# Shaping a nanobody against ferrous iron transport protein A

A leucine projects from a strand of ferrous iron transport protein A, a target from the Bacteroidota/Chlorobiota group, and meets a phenylalanine and an alanine on the starting nanobody. All structures here are computed, and each outcome reflects a predicted score for the interface rather than a measurement.

Target: MEKRTLDNAKKGRYITILGLPQGMVKVQMIRLGISEGDRIFCLERLPGGTVVIQKNRQEIAMGYELARQILISEDL

Starting binder: QVQLVESGGGLVQAGGSLRLSCAASGRTSSIDITGWFRQAPGKERESVAAIRLSSGTAHYADSVKGRFTISRDNSKNTVYLQMNSLKPEDTAVYYCAALPRYGDLYIYIKIYWGQGTQVTVSS

Structure prediction before any mutation:
């Protein structure tokens, strides 16, 4: 298992959320249906580190400032 | 709630230039990031450039660095892509996308897409 942050996720790959930053970010992610342990598809990357993920047909983008704080793994 | 219209596409010879515009209307005050993407026939869509509207900070894909410049005019709710030194491999439909803020947490839940403008670069 390789531990990385979301800003390094590769387009077209699944990742597993290992850790969300504490506080309001975690609350808002859970409200959007994204929890630690979830397997999420990396739909798109923008230059500058913004990452678009997809779960249950919902597209959610996270800017670099947030994406770099979210721990992920790629399945091996 | 946000509509995006691309313009400025067309046919140009290799080495030429084009300037694309992405005009936003509707609830534009919440837009934080605007990006340009492109898709050639039979290829996956790829990101080209992105700009944060508040700061003007811009980033580019490696394939276009030094040739393309993204900019904005917030008073006109318009983002531009200046494309110089065009190559046949730049031929694609170009799309803009807008990412509105969801609170103050760098989360964006509704991504708005334009309908695209064709760019064709002949050799």
């Amino acid at each position: 298992m390789e531990k990385r942050t979301l800003d390094n996720a590769k387009k077209g790959r699944y990742i597993t959320i290992l850790g969300l930053p504490q506080g309001m970010v975690k609350v808002q992610m859970i409200r959007l249906g994204i929890s630690e342990g979830d397997r999420i598809f990396c739909l798109e990357r923008l230059p500058g580190g913004t990452v678009v993920i997809q779960k249950n047909r919902q597209e959610i983008a996270m800017g670099y400032e947030l994406a770099r704080q979210i721990l992920i793994s790629e399945d091996l | 709630q946000v509509q995006l219209v691309e313009s400025g596409g067309g046919l140009v010879q290799a080495g030429g230039s084009l300037r694309l515009s992405c005009a936003a209307s509707g609830r534009t005050s919440s837009i934080d990031i605007t990006g340009w993407f492109r898709q050639a026939p039979g290829k996956e869509r790829e990101s080209v450039a992105a700009i944060r509207l508040s700061s003007g900070t811009a980033h580019y894909a490696d394939s276009v660095k030094g040739r393309f410049t993204i900019s904005r005019d917030n008073s006109k709710n318009t983002v531009y892509l200046q494309m110089n030194s065009l190559k046949p491999e730049d031929t694609a439909v170009y799309y803009c996308a807008a990412l509105p803020r969801y609170g103050d947490l760098y989360i964006y839940i509704k991504i708005y897409w334009g309908q695209g403008t064709q760019v064709t670069v002949s050799s």

Numbering runs sequentially along each chain and follows no antibody scheme. That leucine is target L46, and its partners are binder F37 and A50. The binder's CDR3 loop forms backbone hydrogen bonds from Y106 to target G63 and from Y108 to target A61, while its L105, I107 and I109 rest against the target's helices. Each mutant is built on and compared with the working design, the best so far.

## 1. A50L, H59Q and L105I

What happens when CDR2 takes A50L and H59Q, and CDR3 takes L105I?

Result: The mutant is strongly disfavored by the calculation. Binder A50 originally meets target L46, H59 lies against target P47 and G48, and L105 touches target M24, V25 and Q28. No reliable arrangement is predicted for the mutant, so the fate of these contacts is unknown.

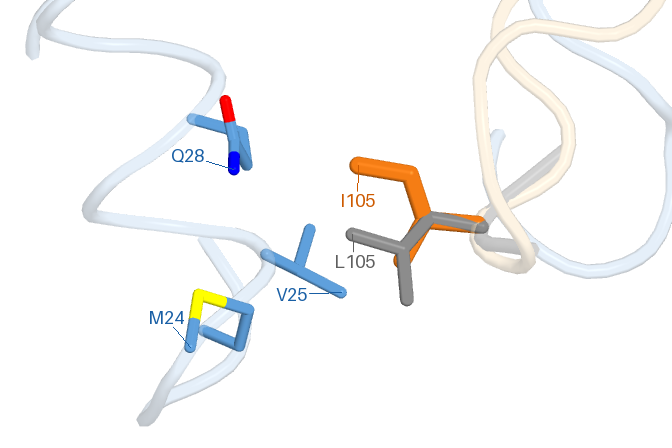
Binder L105I is shown with the old side chain in gray, the new one in orange, and target M24, V25 and Q28 in blue. Here and below, any dashes link polar atoms that lie close in one sampled model; the description keeps to bonds found in a majority of the models.

## 2. A50L and Y108F

How does A50L fare alongside Y108F, which removes a hydroxyl from CDR3?

Result: It is far inferior by the score. Phenylalanine retains the ring that lay against target A61 and M62, but the complex is too uncertain to interpret. Both mutants with A50L fare badly, which may reflect crowding at target L46, although that change is never tested alone.

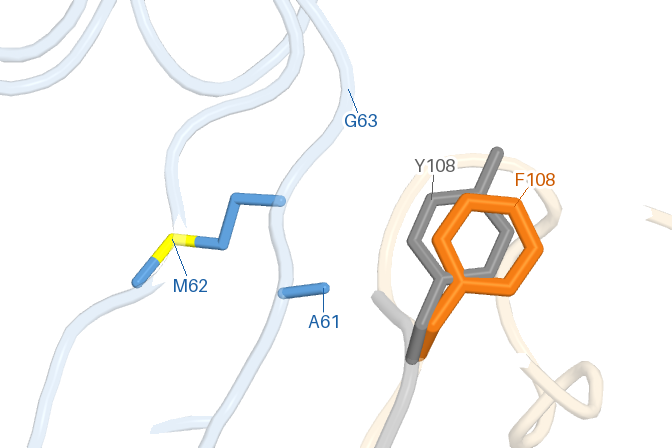
Binder Y108F appears beside target A61, M62 and G63.

## 3. Y108V

What does Y108V, a swap from a ring to a short branched side chain, do alone?

Result: The calculation strongly disfavors it. Valine keeps neither the backbone bond to target A61 nor the packing against A61 and M62. Despite new contacts elsewhere, binder S47, A50 and R52 lose contacts with target P47, L46 and E65, respectively. The tyrosine may therefore help position the whole binder.

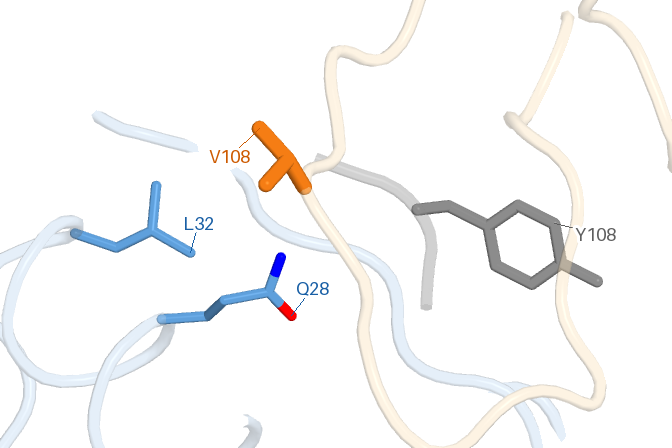
Binder Y108V is drawn with target Q28 and L32, with the old binder laid onto the new pose.

## 4. Y106N

What if Y106N puts a small amide in place of another CDR3 tyrosine?

Result: This mutant is superior by the score and becomes the working design. The backbone bond to target G63 persists, and packing shifts from target E65 to G63. Binder W113 gains contact with target E44, while binder R52 loses its salt bridge to target E65 and binder R45 nears the like-charged target K11. A compact side chain may suit this spot, though the contact changes are mixed.

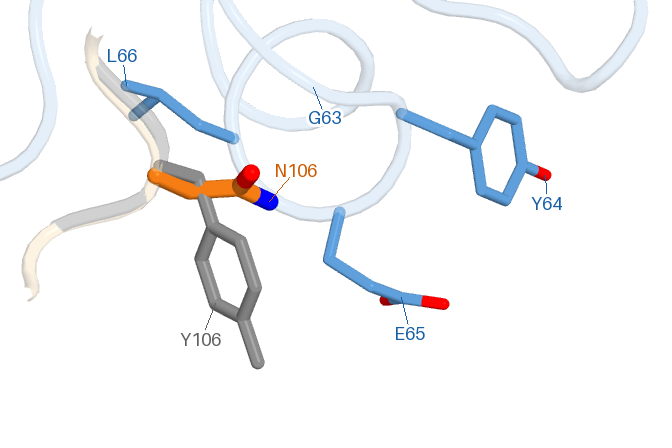
Binder Y106N is shown with target G63, Y64, E65 and L66.

## 5. L105F, Y108L and I111L

How does CDR3 respond to three hydrophobic replacements, L105F, Y108L and I111L?

Result: By the score, the mutant is far inferior. In the working design, these positions touch target M24 and V25, target A61, and target E59, respectively. The mutant cannot be placed with confidence, so contacts offer no explanation.

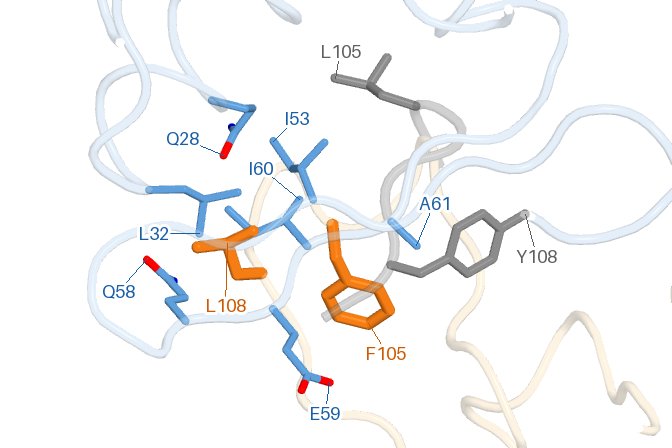
Binder Y108L and L105F, laid onto the earlier design's pose, appear with target residues including Q28, L32, E59 and A61.

## 6. H59W, N106K and Y108L

What follows from combining a larger ring, H59W, with a positive charge, N106K, and Y108L?

Result: The combination is heavily disfavored by the calculation. It alters the binder residue covering target P47 and G48, along with both residues whose backbones bond to target G63 and A61. No dependable pose emerges, and no single change can be blamed.

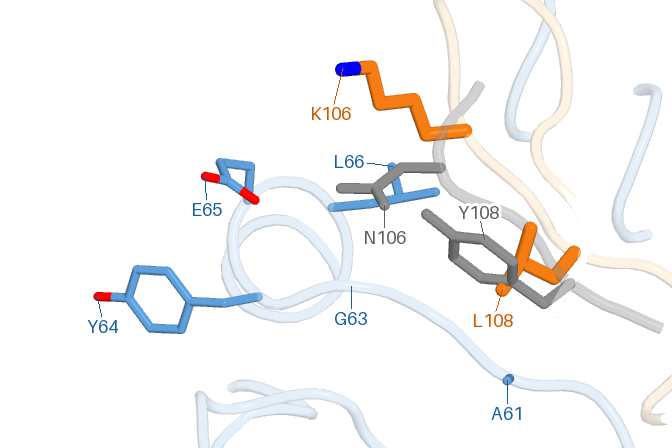
Binder Y108L and N106K are drawn near target A61 and G63 through L66.

## 7. I109G

What happens when I109G removes a CDR3 side chain altogether?

Result: The mutant is inferior by the score. Isoleucine rested against target L32, whereas glycine only grazes target E59 and A61. Binder L105 and N106 gain contacts with target Q28 and L66, but in this sequence these apparently do not offset the lost hydrophobic packing.

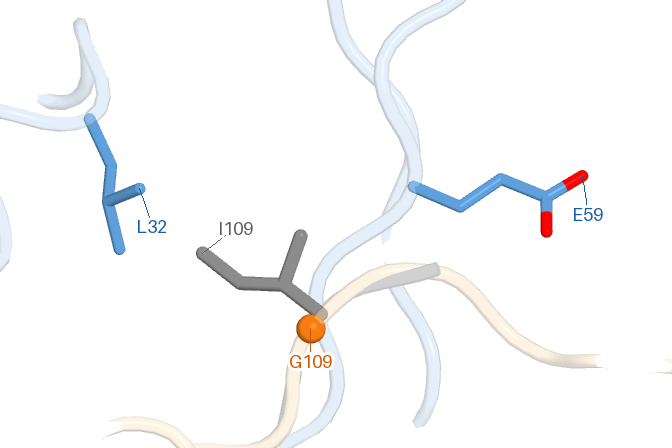
Binder I109G appears with target L32 and E59.

## 8. I33F, L105M and Y108N

How does I33F in CDR1 combine with L105M and Y108N in CDR3?

Result: The calculation disfavors the trio by a wide margin. Binder I33 only brushed target L46 and T50, while L105 met target M24 and V25, and Y108 bonded to target A61. The new pose is too uncertain to show what any replacement does.

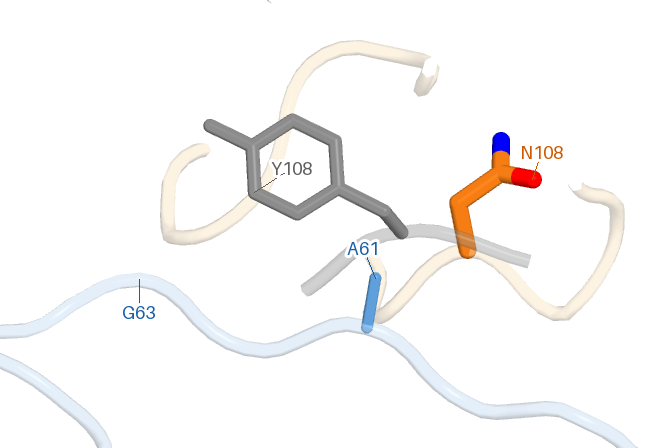
Binder Y108N is shown beside target A61 and G63.

## 9. Y102R, N106T and Y108W

What do Y102R, N106T and the larger ring of Y108W do to CDR3?

Result: The mutant is far inferior by the score. Both backbone bonds survive, and tryptophan spreads over target T50, A61, M62 and G63. However, arginine loses binder Y102's hydrogen bond to target Q28 and its packing against L32, and binder L105 leaves target M24 and V25. Broader contact at one position may have come at the expense of contact with the helix.

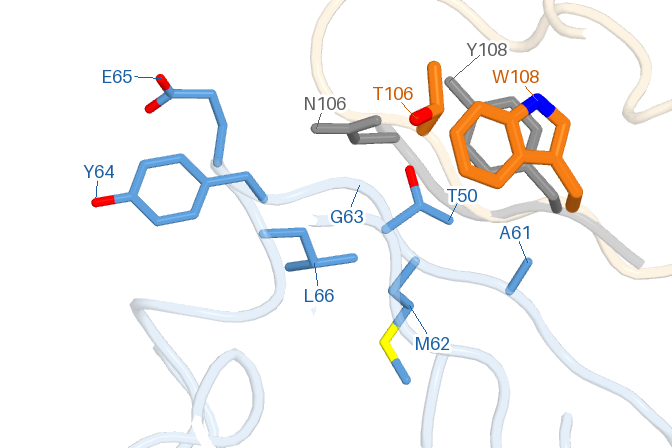
Binder Y108W and N106T are drawn with target T50 and A61 through L66.

## 10. N106D, I109G and I111V

What if N106D adds a negative charge while I109G and I111V trim CDR3?

Result: The calculation favors this mutant, and all three changes enter the working design. Aspartate keeps the backbone bond and packing at target G63, valine still meets target E59, and glycine only skims target L32 and its surroundings. Binder W113 gains a hydrogen bond to target E59, and the close approach of like charges between binder R45 and target K11 disappears. Since I109G alone was disfavored, its companions probably compensate for it or alter its effect.

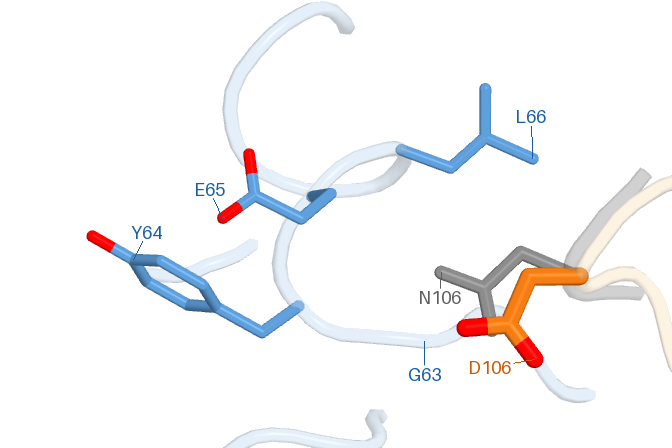
Binder N106D appears beside target G63, Y64, E65 and L66.

## 11. D106E

What comes of D106E, which keeps the charge and adds one carbon?

Result: It is inferior by the score, so aspartate stays. Glutamate preserves the backbone bond to target G63 but no longer nestles against that residue. With charge unchanged, the comparison suggests that side-chain length matters here.

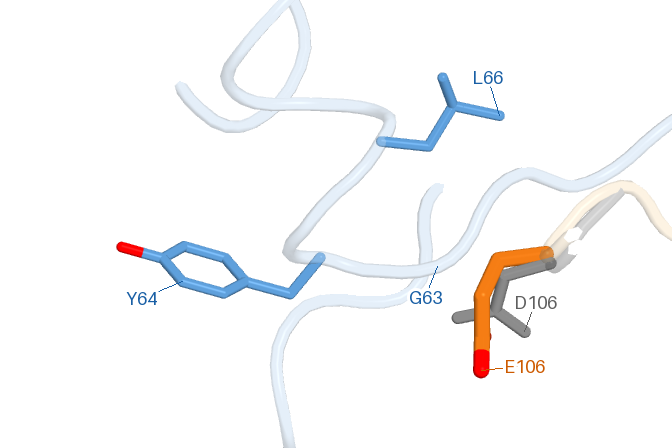
Binder D106E is shown with target G63, Y64 and L66.

## 12. P100A and L105G

How does CDR3 fare with P100A and L105G, both of which allow more backbone freedom?

Result: The pair is favored by the calculation and joins the working design. Binder position 100 has no consistent target contact before or after. Glycine gives up leucine's contacts with target M24 and V25, while binder I107 gains target Q28. The loop may settle differently against the helix, but the effects of the two changes cannot be separated.

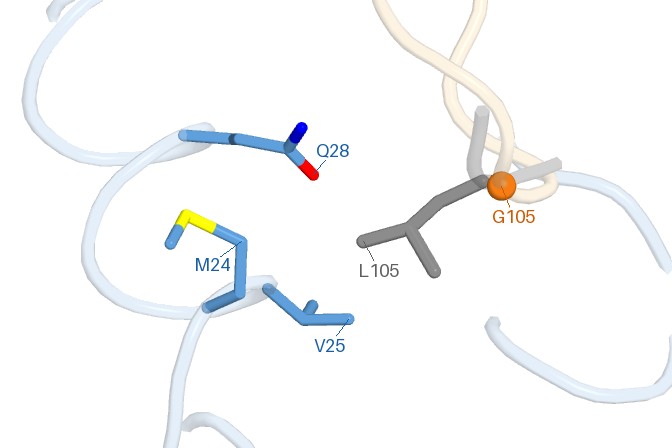
Binder L105G is drawn near target M24, V25 and Q28.

## 13. Y102A, I107L and Y108N

What happens when Y102A and Y108N remove two rings and I107L moves a branch?

Result: The score rates this mutant far inferior. Alanine loses the tyrosine's packing against target Q28 and L32. Leucine trades target V25 for L32 and M62, and asparagine retains both bond and packing at target A61. Binder W113 also leaves target E44. Keeping the backbone bond is evidently not enough, though the responsible change is unclear.

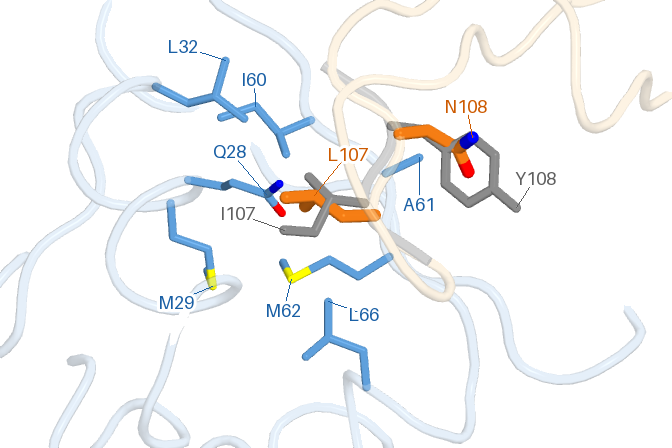
Binder I107L and Y108N appear among target Q28, M29, L32, I60, A61, M62 and L66.

## 14. V111Y

What does V111Y bring by placing a large polar ring near the end of CDR3?

Result: The change is strongly disfavored by the calculation. Tyrosine keeps valine's contact with target E59, adds a hydrogen bond to it and reaches target V52. Meanwhile, binder R45 and W113 stop packing against target E44, and binder I107 loses target V25. The ring may gain its local contacts by displacing other parts of the binder.

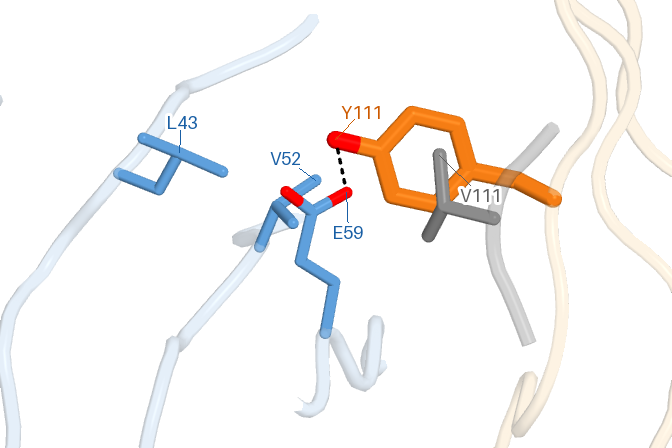
Binder V111Y is shown with target L43, V52 and E59.

## 15. I107P and Y108R

How do I107P and Y108R affect the middle of the CDR3 contact?

Result: Together they are far inferior by the score. Proline loses isoleucine's contacts with target V25, Q28, M29 and L66, and arginine lies against target L32 instead of A61. Binder G109 takes over the backbone bond to target A61, while binder D106 loses its bond to target G63. This suggests that the loop has slipped out of register.

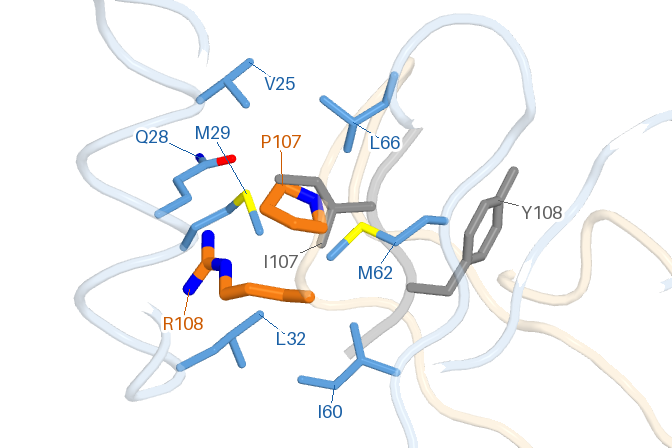
Binder I107P and Y108R are drawn with target residues including V25, M29, L32 and L66.

## 16. G35D, G103V and G109R

What if three glycines gain side chains through G35D in CDR1 and G103V and G109R in CDR3?

Result: The calculation heavily disfavors the mutant. Aspartate presses against target L46, arginine reaches target L32, and valine, like the glycine before it, hardly meets target Q28. Binder A50 loses target L46, and binder S47 loses its hydrogen bond to the backbone of target R45. Placing charges against leucines is a plausible cost, though none of these changes is isolated.

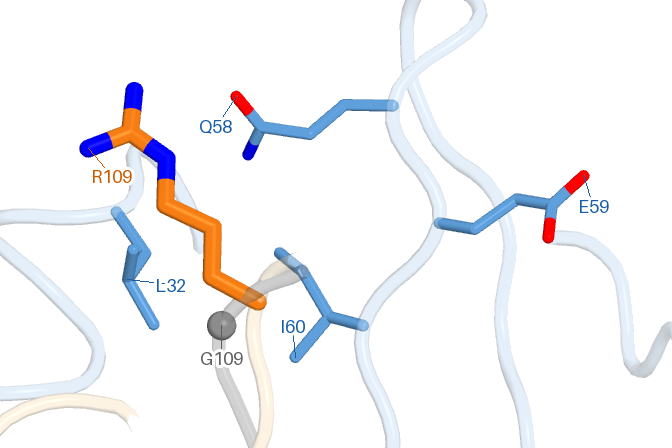
Binder G109R appears beside target L32, Q58, E59 and I60.

## 17. I107V

What is the effect of shortening a CDR3 side chain by one carbon with I107V?

Result: The mutant is about level by the score, and the working design keeps isoleucine. Valine holds target M29 and L66 but lets go of V25 and Q28, while binder Y102 gains target R31. The retained hydrophobic contacts may be the more important ones.

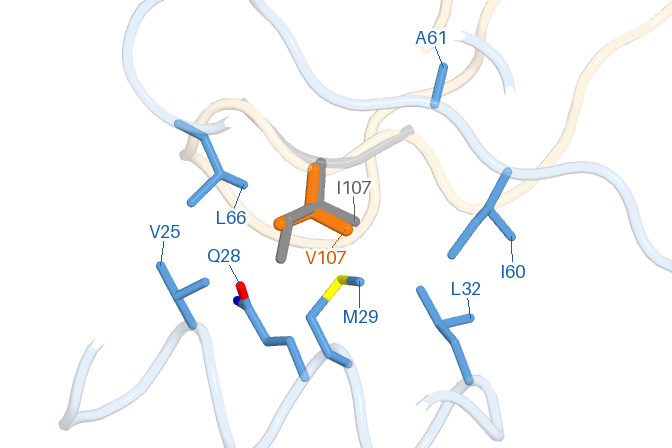
Binder I107V is shown among target V25, Q28, M29, L32, I60, A61 and L66.

## 18. L99P and I107A

How does a deeper cut, I107A, fare together with L99P?

Result: This pair is far inferior by the score. Proline touches target A61 as leucine did, but alanine loses target V25, Q28 and M29 and scarcely reaches L66. Binder Y102 also loses target Q28. Alanine is probably too small for this patch, although proline may contribute by constraining the loop.

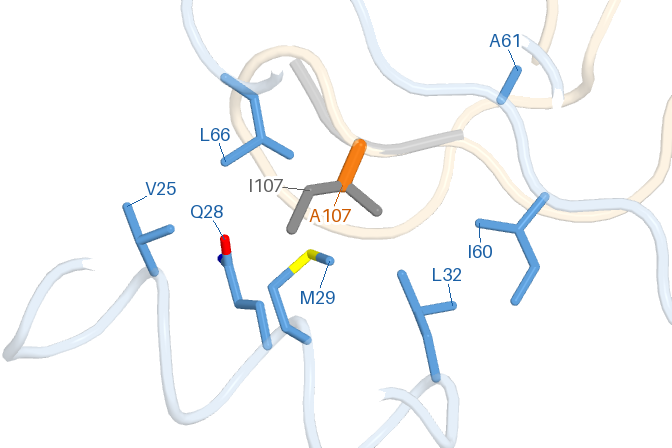
Binder I107A is drawn with target V25, Q28, M29, L32, I60, A61 and L66.

## 19. Y102R, D106S and G109S

What happens when Y102R accompanies two new serines, D106S and G109S?

Result: The calculation disfavors the mutant. Arginine loses the tyrosine's contacts with target Q28 and L32, and binder S106 lacks the backbone bond and packing at target G63. Binder S109 picks up target L32, apparently too little to compensate.

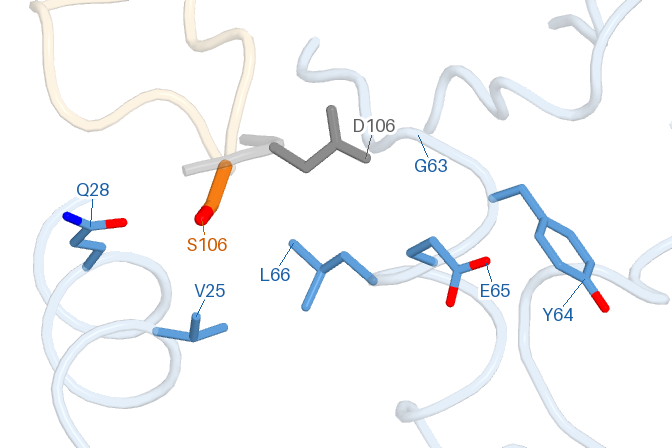
Binder D106S appears with target V25, Q28 and G63 through L66.

## The best design and what the target wants

Mutant 12 is the best overall and is far superior to the start by the score, with a confidently predicted interface. It carries P100A, L105G, Y106D (by way of asparagine), I109G and I111V.

Final binder: QVQLVESGGGLVQAGGSLRLSCAASGRTSSIDITGWFRQAPGKERESVAAIRLSSGTAHYADSVKGRFTISRDNSKNTVYLQMNSLKPEDTAVYYCAALARYGDGDIYGKVYWGQGTQVTVSS

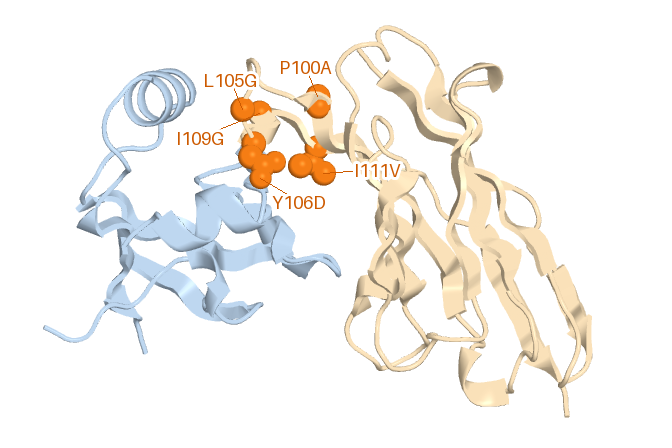
The whole final complex shows the target in pale blue, the binder in pale orange, and side chains that differ from the start as orange spheres.

The predictions favor a CDR3 whose backbone bonds to target G63 and A61 from binder positions 106 and 108. Position 106 does best with a compact polar side chain that also packs against the target glycine, such as aspartate or asparagine. Position 108 favors tyrosine: every mutant replacing it fares much worse, although only valine is tested alone.

Against the target's helices, the predictions favor isoleucine or valine at binder 107, reaching target M29 and L66. They also support keeping binder Y102 against target Q28 and L32, though that evidence comes from combined changes. Binder 111 does much better with valine than with tyrosine beside target E59. Glycine suits binder 105 and 109 in the combinations carried forward, but I109G alone is disfavored.

Outside CDR3, the favored design keeps binder F37 and the small A50 against target L46, and binder S47 and H59 around target P47. Binder R45 forms a salt bridge with target E44, and binder W113 touches target E44 and hydrogen bonds to target E59.

The predictions argue against proline or alanine at binder 107, added bulk at binder 50 and charges facing the target's leucines, all seen only in combinations. They also caution against large side chains that gain local contacts while the rest of the interface loses its own.